# Nanobody variants against a bacterial plasmid stabilization protein

The site on this bacterial plasmid stabilization protein poses a problem of mixed chemistry. Its largely helical surface sets aspartates and arginines beside leucines and aromatic rings, so a binder has to cover nonpolar patches without stranding the charges around them. Every structure here is a model, and every verdict on binding comes from calculation rather than experiment.

Target sequence: MRLTFHPSVRKDLRGILGYYDERSDSAGDRFYAAFDDARQKIKMAPTQFHLLDDFRRRCDLAKFPYHLVFEIAQDEVFITVLRHNKRHPGLGLRRKRR

Starting nanobody: QVQLVESGGGLVQAGGSLRLSCAASGFDIDDSFAAWYRQAPGKEREWVAAIYNFIDKKKYADSVKGRFTISRDNAKNTVYLQMNSLKPEDTAVYYCYVRLGGEYWGQGTQVTVSA

Predicted complex (target, then binder):
């Protein structure tokens, strides 16, 4: 299934990597690996993830307190936000397809 | 099959330059994390440089900043390490590392910098 990202997800990721890189080089690398693992899981089986609401789903990153929010339409998975688990649940939900 | 093939190592005098290549096959590096590591005799393997391909962000170990440049060519599915102003302490076996769903290592290429 095709997987696409809202452009702001790249900004979300850069910000979080900046935070972890300040702690250590290995922490940033581990976060990126967890992000990469999560997007591969979504691509392979997007419907296995529980609904947050009528149409949005959540995939947690392993060993980090972050998750991806995405939706499925037609034959496409659209990832809208990468956010901390404790951030407001509305964060990034107004992001629209290009 | 996923493979990484390194090339470009060799013997060079201090102050010289070398360009290492890491050609990937069996997957697309555009979505990957890529890095170069090195291991000198009697030392632990150490990280040198990395590129987060998804966001085109590059990082360098303090010991190589300003001298080494990591880059990629997605059309050739290849990651590069340009090494300038080489010093004898840069002598090591250099390893390419790529992650996308799994971890992949190259065989290593020897870089020797003579005084």
């Amino acid at each position: 299934m095709r997987l696409t990202f809202h452009p702001s997800v790249r900004k979300d990721l850069r910000g979080i990597l900046g935070y972890y890189d300040e702690r250590s080089d290995s922490a940033g690398d581990r976060f990126y690996a967890a992000f990469d693992d999560a997007r591969q899981k979504i691509k392979m089986a997007p419907t296995q993830f529980h609904l947050l609401d009528d149409f949005r789903r959540r995939c947690d990153l392993a060993k980090f307190p972050y998750h991806l929010v995405f939706e499925i339409a037609q034959d496409e998975v659209f990832i809208t936000v990468l956010r901390h688990n404790k951030r407001h649940p509305g964060l990034g939900l107004r992001r629209k397809r290009r | 099959q996923v493979q990484l093939v390194e090339s470009g190592g060799g013997l060079v005098q201090a102050g010289g330059s070398l360009r290492l290549s890491c050609a990937a096959s069996g997957f697309d590096i555009d979505d990957s994390f890529a890095a170069w590591y090195r291991q000198a005799p009697g030392k632990e393997r150490e990280w040198v440089a990395a590129i987060y391909n998804f966001i085109d962000k590059k990082k360098y170990a303090d010991s190589v900043k300003g001298r080494f440049t990591i880059s990629r060519d997605n059309a050739k599915n290849t990651v590069y390490l340009q090494m300038n102003s080489l010093k004898p302490e840069d002598t090591a076996v250099y390893y390419c590392y790529v992650r996308l769903g799994g971890e992949y290592w190259g065989q290593g290429t020897q870089v020797t910098v003579s005084a």

Numbering runs sequentially along each chain, not by an antibody scheme. Each candidate is built on the best design so far, called the parent, and compared with it. All changes are in the nanobody.

## F33I and I55A

Together, F33I and I55A are predicted to leave the stability of the complex about the same. In CDR1, F33 lies against target D29 and Y32, while isoleucine reaches only Y32. In CDR2, I55 covers target R10, L13 and R14; alanine touches L13 and Y32 and forms a backbone hydrogen bond to R14. Elsewhere, binder D30 pairs with target R10 and binder K57 with target D29, but binder K59 lets go of target D21. Gains and losses may cancel, and the starting design remains the parent.

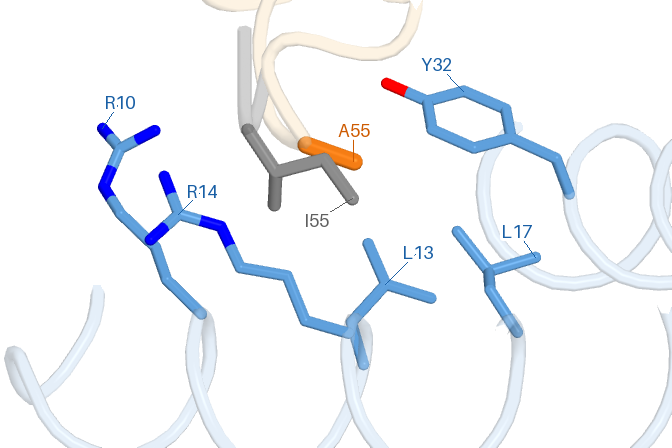
I55A, with the old side chain in gray, the new one in orange and target R10, L13, R14, L17 and Y32 in blue. The close-ups each come from a single predicted structure, whose polar contacts are dashed; the discussion ignores those that don't recur across predictions.

## Y52T and L100W

The candidate carrying Y52T and L100W is predicted to destabilize the complex. In the parent, Y52 of CDR2 rests against target L17, D29 and Y32 and hydrogen-bonds to D29, while L100 of CDR3 only grazes target D36 and Q40. The candidate has no reliable docked structure. Losing the ring or adding tryptophan's bulk could be responsible.

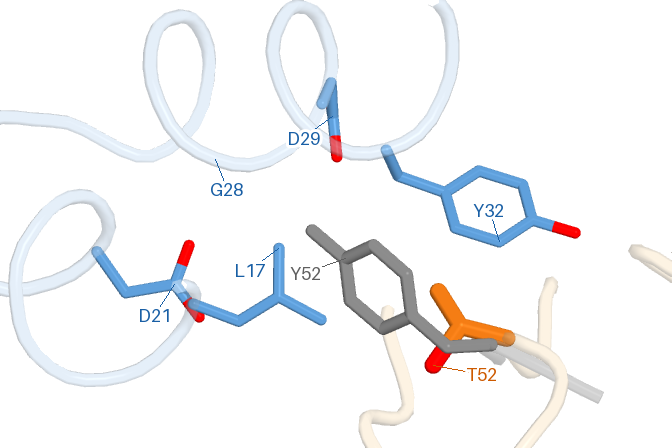
Y52T near target L17, D21, D29 and Y32.

## F54D

F54D is predicted to have little net effect on the complex. This CDR2 phenylalanine sits among target F5, R10, L13, Y32, F35 and R39. Aspartate gives up most of that packing but keeps the backbone hydrogen bond to R10, hydrogen-bonds to Y32 and forms a salt bridge with R39. The pocket's polar rim apparently compensates for the lost nonpolar contact. The parent is unchanged.

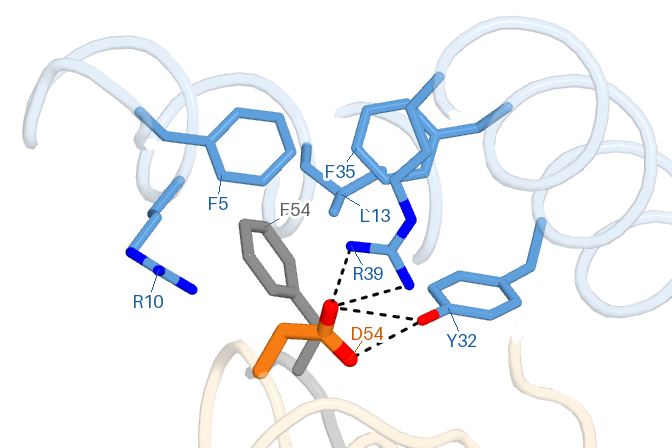
F54D among target F5, R10, L13, Y32, F35 and R39.

## Y52G

Y52G is predicted to destabilize the complex, and the model cannot place the nanobody with confidence. Glycine removes both the ring that meets target L17 and Y32 and the hydroxyl that can bond to target D29, and it may also loosen CDR2. As a lone change, it suggests that the tyrosine side chain helps hold the interface together.

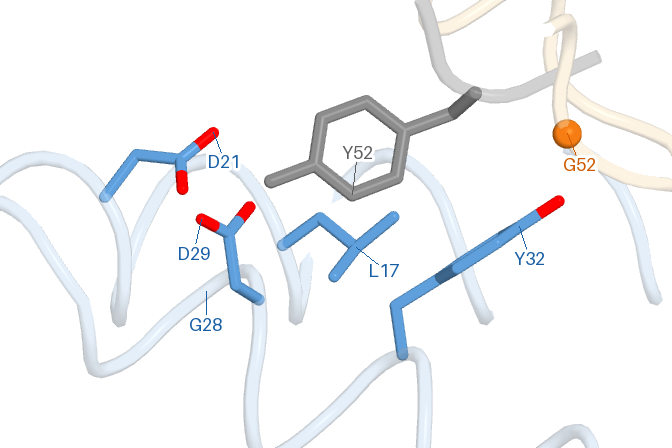
Y52G beside target L17, G28, D29 and Y32.

## I55E and L100Y

With I55E and L100Y, the prediction is a destabilized complex. No trustworthy binding geometry emerges. Glutamate might seem suited to target R10 and R14, but the parent's I55 packs against these residues and L13, where a charge could be costly to bury. The tyrosine near target D36 and Q40 may equally be at fault.

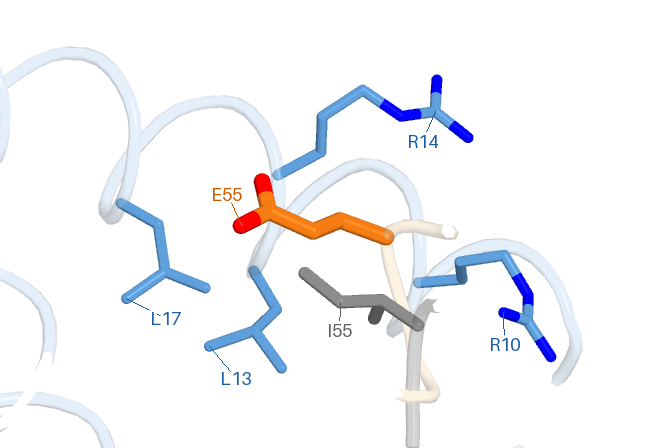
I55E near target R10, L13, R14 and L17.

## R99Q and L100D

The CDR3 changes R99Q and L100D are predicted to destabilize the complex. The parent's R99 touches target A33, and L100 skims target D36 and Q40; the candidate's placement is too uncertain to read contacts from. Removing a positive charge and adding a negative one near target D36 and D37 is plausibly repulsive, though the two effects cannot be separated.

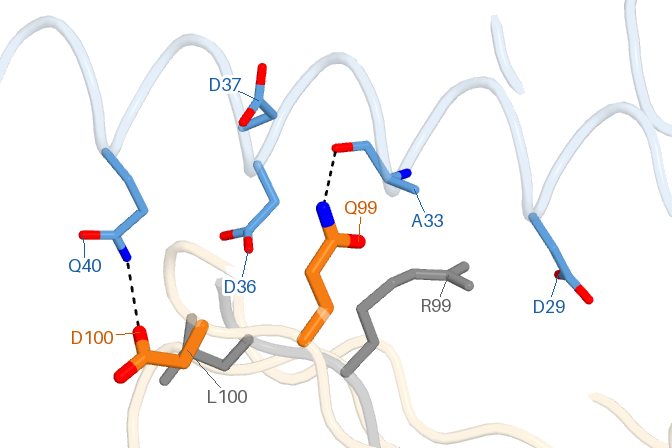
R99Q and L100D near target D29, A33, D36, D37 and Q40.

## F33K

F33K is predicted to stabilize the complex substantially. Phenylalanine merely lay against target D29 and Y32. Lysine keeps the Y32 contact and forms a salt bridge with D29, probably because its methylene chain can lie along the ring while its amine meets the carboxylate.

The neighbors adjust too. Binder I55 and D56 gain backbone hydrogen bonds to target R14, and binder R99 settles against target Y32, while binder F54 leaves that tyrosine. This candidate becomes the parent.

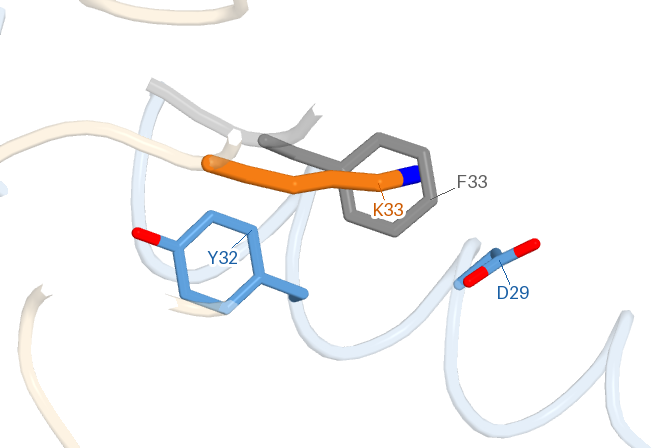
F33K with target D29 and Y32.

## R99W

A strongly destabilized complex is predicted for R99W. In the new parent, R99 lies along target Y32, A33 and D36 and forms salt bridges with D36 and D37. Tryptophan only brushes D36, and the CDR2 backbone bonds to target R14 disappear as well. This acidic patch seems to need a long, positive side chain, which an indole cannot imitate.

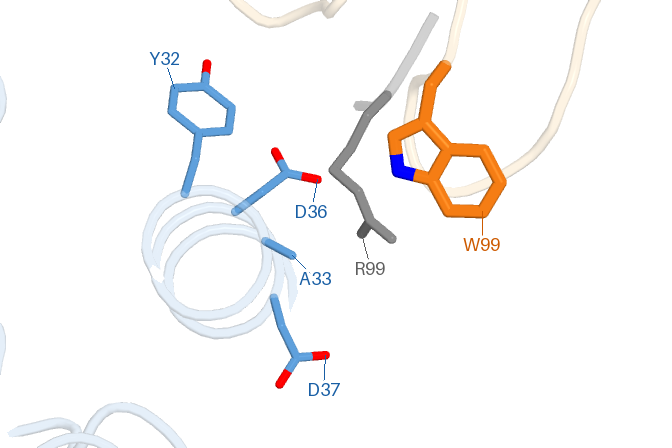
R99W near target Y32, A33, D36 and D37.

## D31N and S32Y

D31N with S32Y is predicted to destabilize the complex severely. In CDR1, N31 preserves the backbone hydrogen bond to target R39. The tyrosine replacing the barely engaged S32 leans on R39 and hydrogen-bonds to target Q40. However, binder D56 loses its bond to target R14, and binder R99 leaves target Y32. The added bulk may shift the nanobody, or removing the negative charge near R39 may be costly.

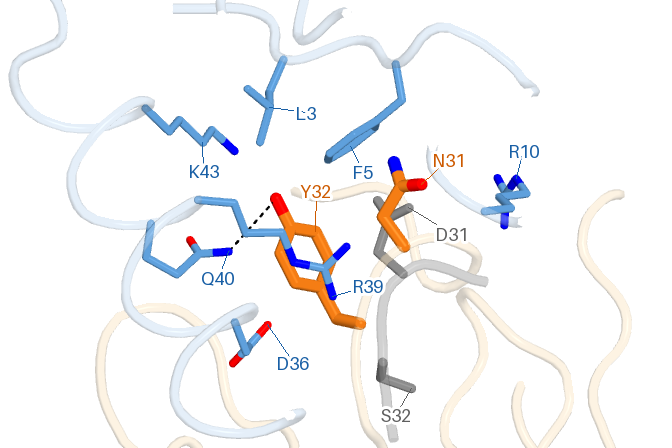
D31N and S32Y near target F5, R10, D36, R39 and Q40.

## Y52L and K59R

Combining Y52L and K59R is predicted to destabilize the complex sharply. Leucine still touches target Y32 but loses the tyrosine's contact with target L17 and its hydrogen bond to target D29. At CDR2 position 59, arginine keeps the salt bridge to D29 and trades target D21 for D25. The loss fits the earlier hint that position 52 needs its ring, although the arginine could contribute.

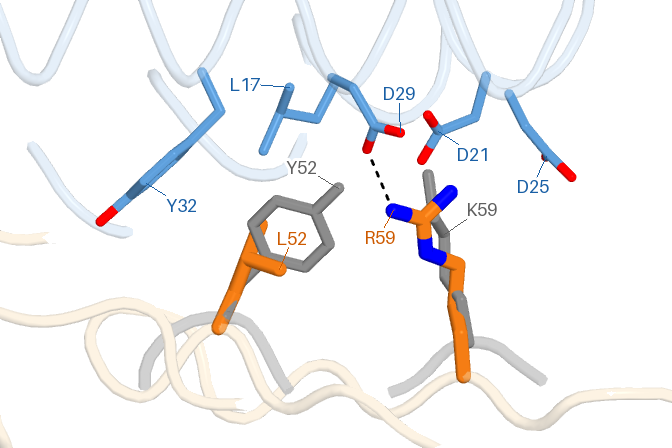
Y52L and K59R near target L17, D21, D25, D29 and Y32.

## S32K and L100Q

For S32K and L100Q, the model predicts a large destabilization. Where serine made only glancing contact, lysine brings a positive charge close to target R39. Q100 stays as marginal as the leucine was, and binder R99 loses its packing against target Y32 and D36. Repulsion from R39 is a likely cause, though the lysine is not tested alone.

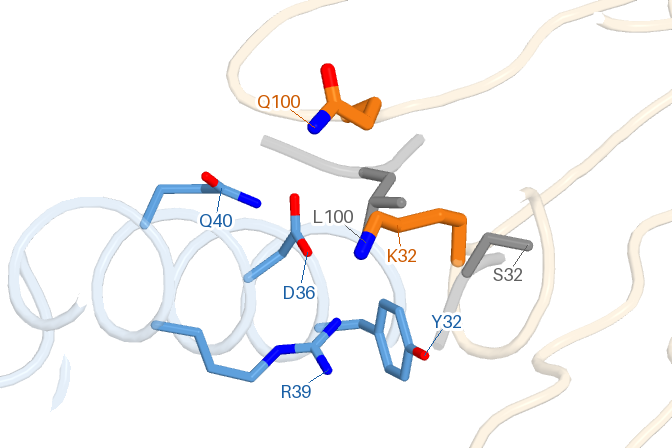
S32K and L100Q near target Y32, D36, R39 and Q40.

## G101M

G101M is predicted to destabilize the complex greatly. The parent's G101, in CDR3, hydrogen-bonds through its backbone to target D36. With methionine there, no dependable arrangement of the two proteins is found. A side chain may obstruct this close approach or disfavor a backbone shape that glycine allows.

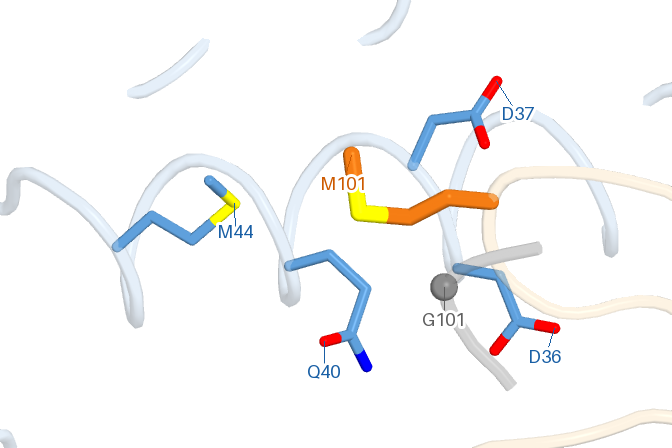
G101M near target D36, D37, Q40 and M44.

## F54I and K59H

The pair F54I and K59H is predicted to destabilize the complex. Isoleucine retains target F5 and F35 and the backbone bond to R10, but no longer packs against V9, R10 or L13. Histidine, shorter than lysine and mostly neutral, loses the salt bridges to target D21 and D29. Since position 54 tolerated aspartate in the starting design, the lost charge at 59 is a reasonable suspect, but neither change is isolated.

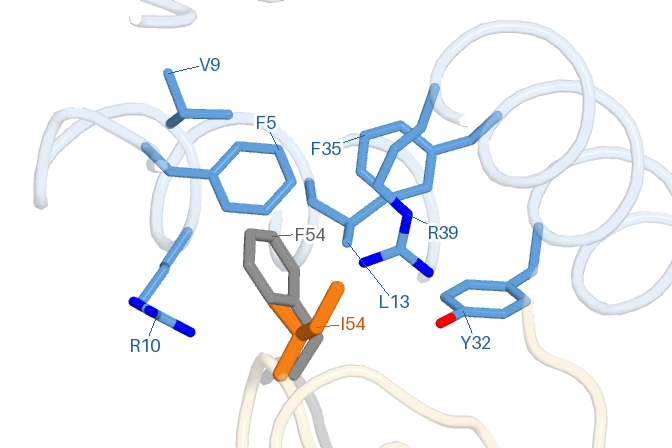
F54I among target F5, V9, R10, L13 and F35.

## G101T

G101T is predicted to leave the complex heavily destabilized. Threonine loses the backbone hydrogen bond to target D36 and makes only faint contact with target Q40, while binder R99 slips off target Y32. Both a flexible side chain and a short, branched one have now fared poorly here, suggesting a need for glycine's small size or backbone freedom.

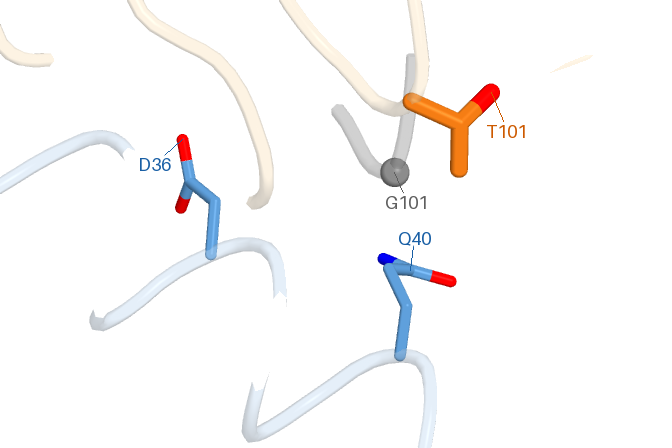
G101T beside target D36 and Q40.

## F54L and K57V

Together, F54L and K57V are predicted to stabilize the complex. Leucine keeps target F5, R10 and F35 and the backbone bond to R10, while giving up V9 and L13. Also in CDR2, valine abandons the lysine's salt bridge with target D21 and lies against target R14. Binder K59 loses target D29 but keeps D21.

Removing a positive charge near R14 may help, but the contacts do not clearly explain the gain or assign it to either change. Both are carried forward in the new parent.

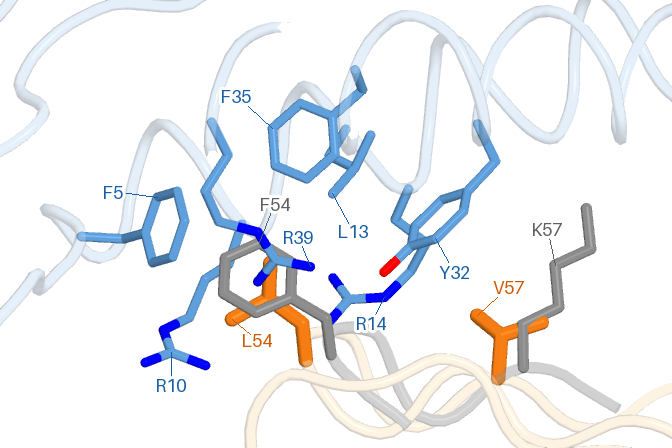
F54L and K57V near target F5, R10, L13, R14 and F35.

## S32A and Y52F

S32A and Y52F are predicted to leave the complex about as stable as before. Alanine makes no lasting contact, where serine made very little. Phenylalanine keeps the packing against target L17 and Y32 without the hydrogen bond to target D29. Alongside the other variants at 52, this suggests that the ring matters more than the hydroxyl. The parent is retained.

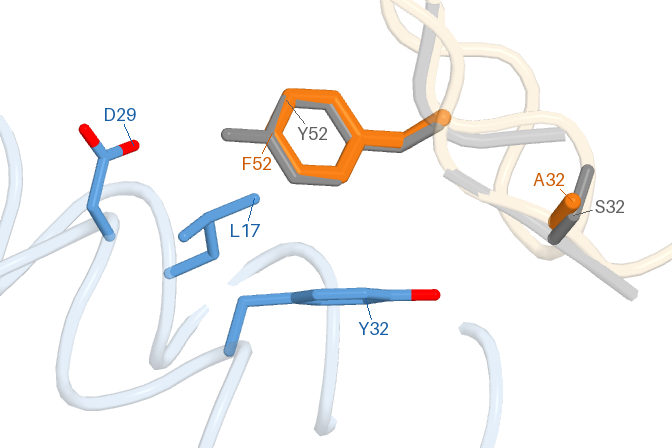
S32A and Y52F, with target L17, D29 and Y32.

## The resulting design

The best design carries F33K, F54L and K57V. Its interface is modelled with confidence, and it is predicted to form a far more stable complex than the starting nanobody.

Final sequence: QVQLVESGGGLVQAGGSLRLSCAASGFDIDDSKAAWYRQAPGKEREWVAAIYNLIDVKKYADSVKGRFTISRDNAKNTVYLQMNSLKPEDTAVYYCYVRLGGEYWGQGTQVTVSA

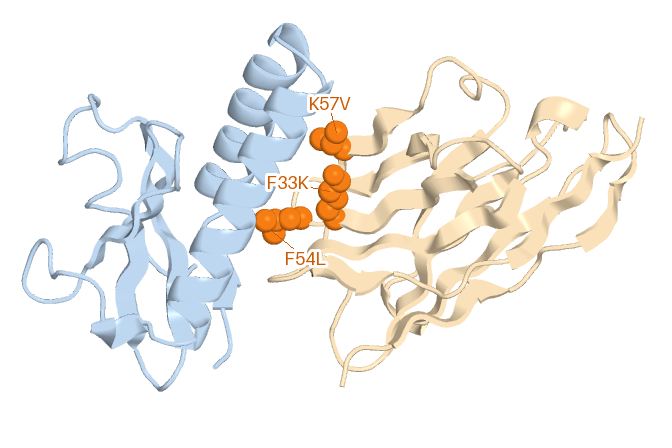
The final complex, with the target in pale blue, the binder in pale orange and the side chains that differ from the start as orange spheres.

## What this target wants

The predictions favor positive side chains facing the target's aspartates: lysine at binder position 33 for D29, arginine at 99 for D36 and D37 and, less certainly, lysine at 59 for D21. They favor an aromatic ring at 52 against target L17 and Y32, and glycine at 101 for backbone contact with target D36.

Position 54 is more permissive, with leucine occupying the pocket at target F5 and F35 in the best design. Beside it, nonpolar I55 and V57 cover the stretch from target R10 to R14, while the backbone of binder D31 holds target R39.

The models argue against removing the ring at 52, replacing the arginine at 99 or adding a side chain at 101. On the weaker evidence of paired changes, they also disfavor bulk or positive charge at binder position 32, and negative charge at 55 or 100.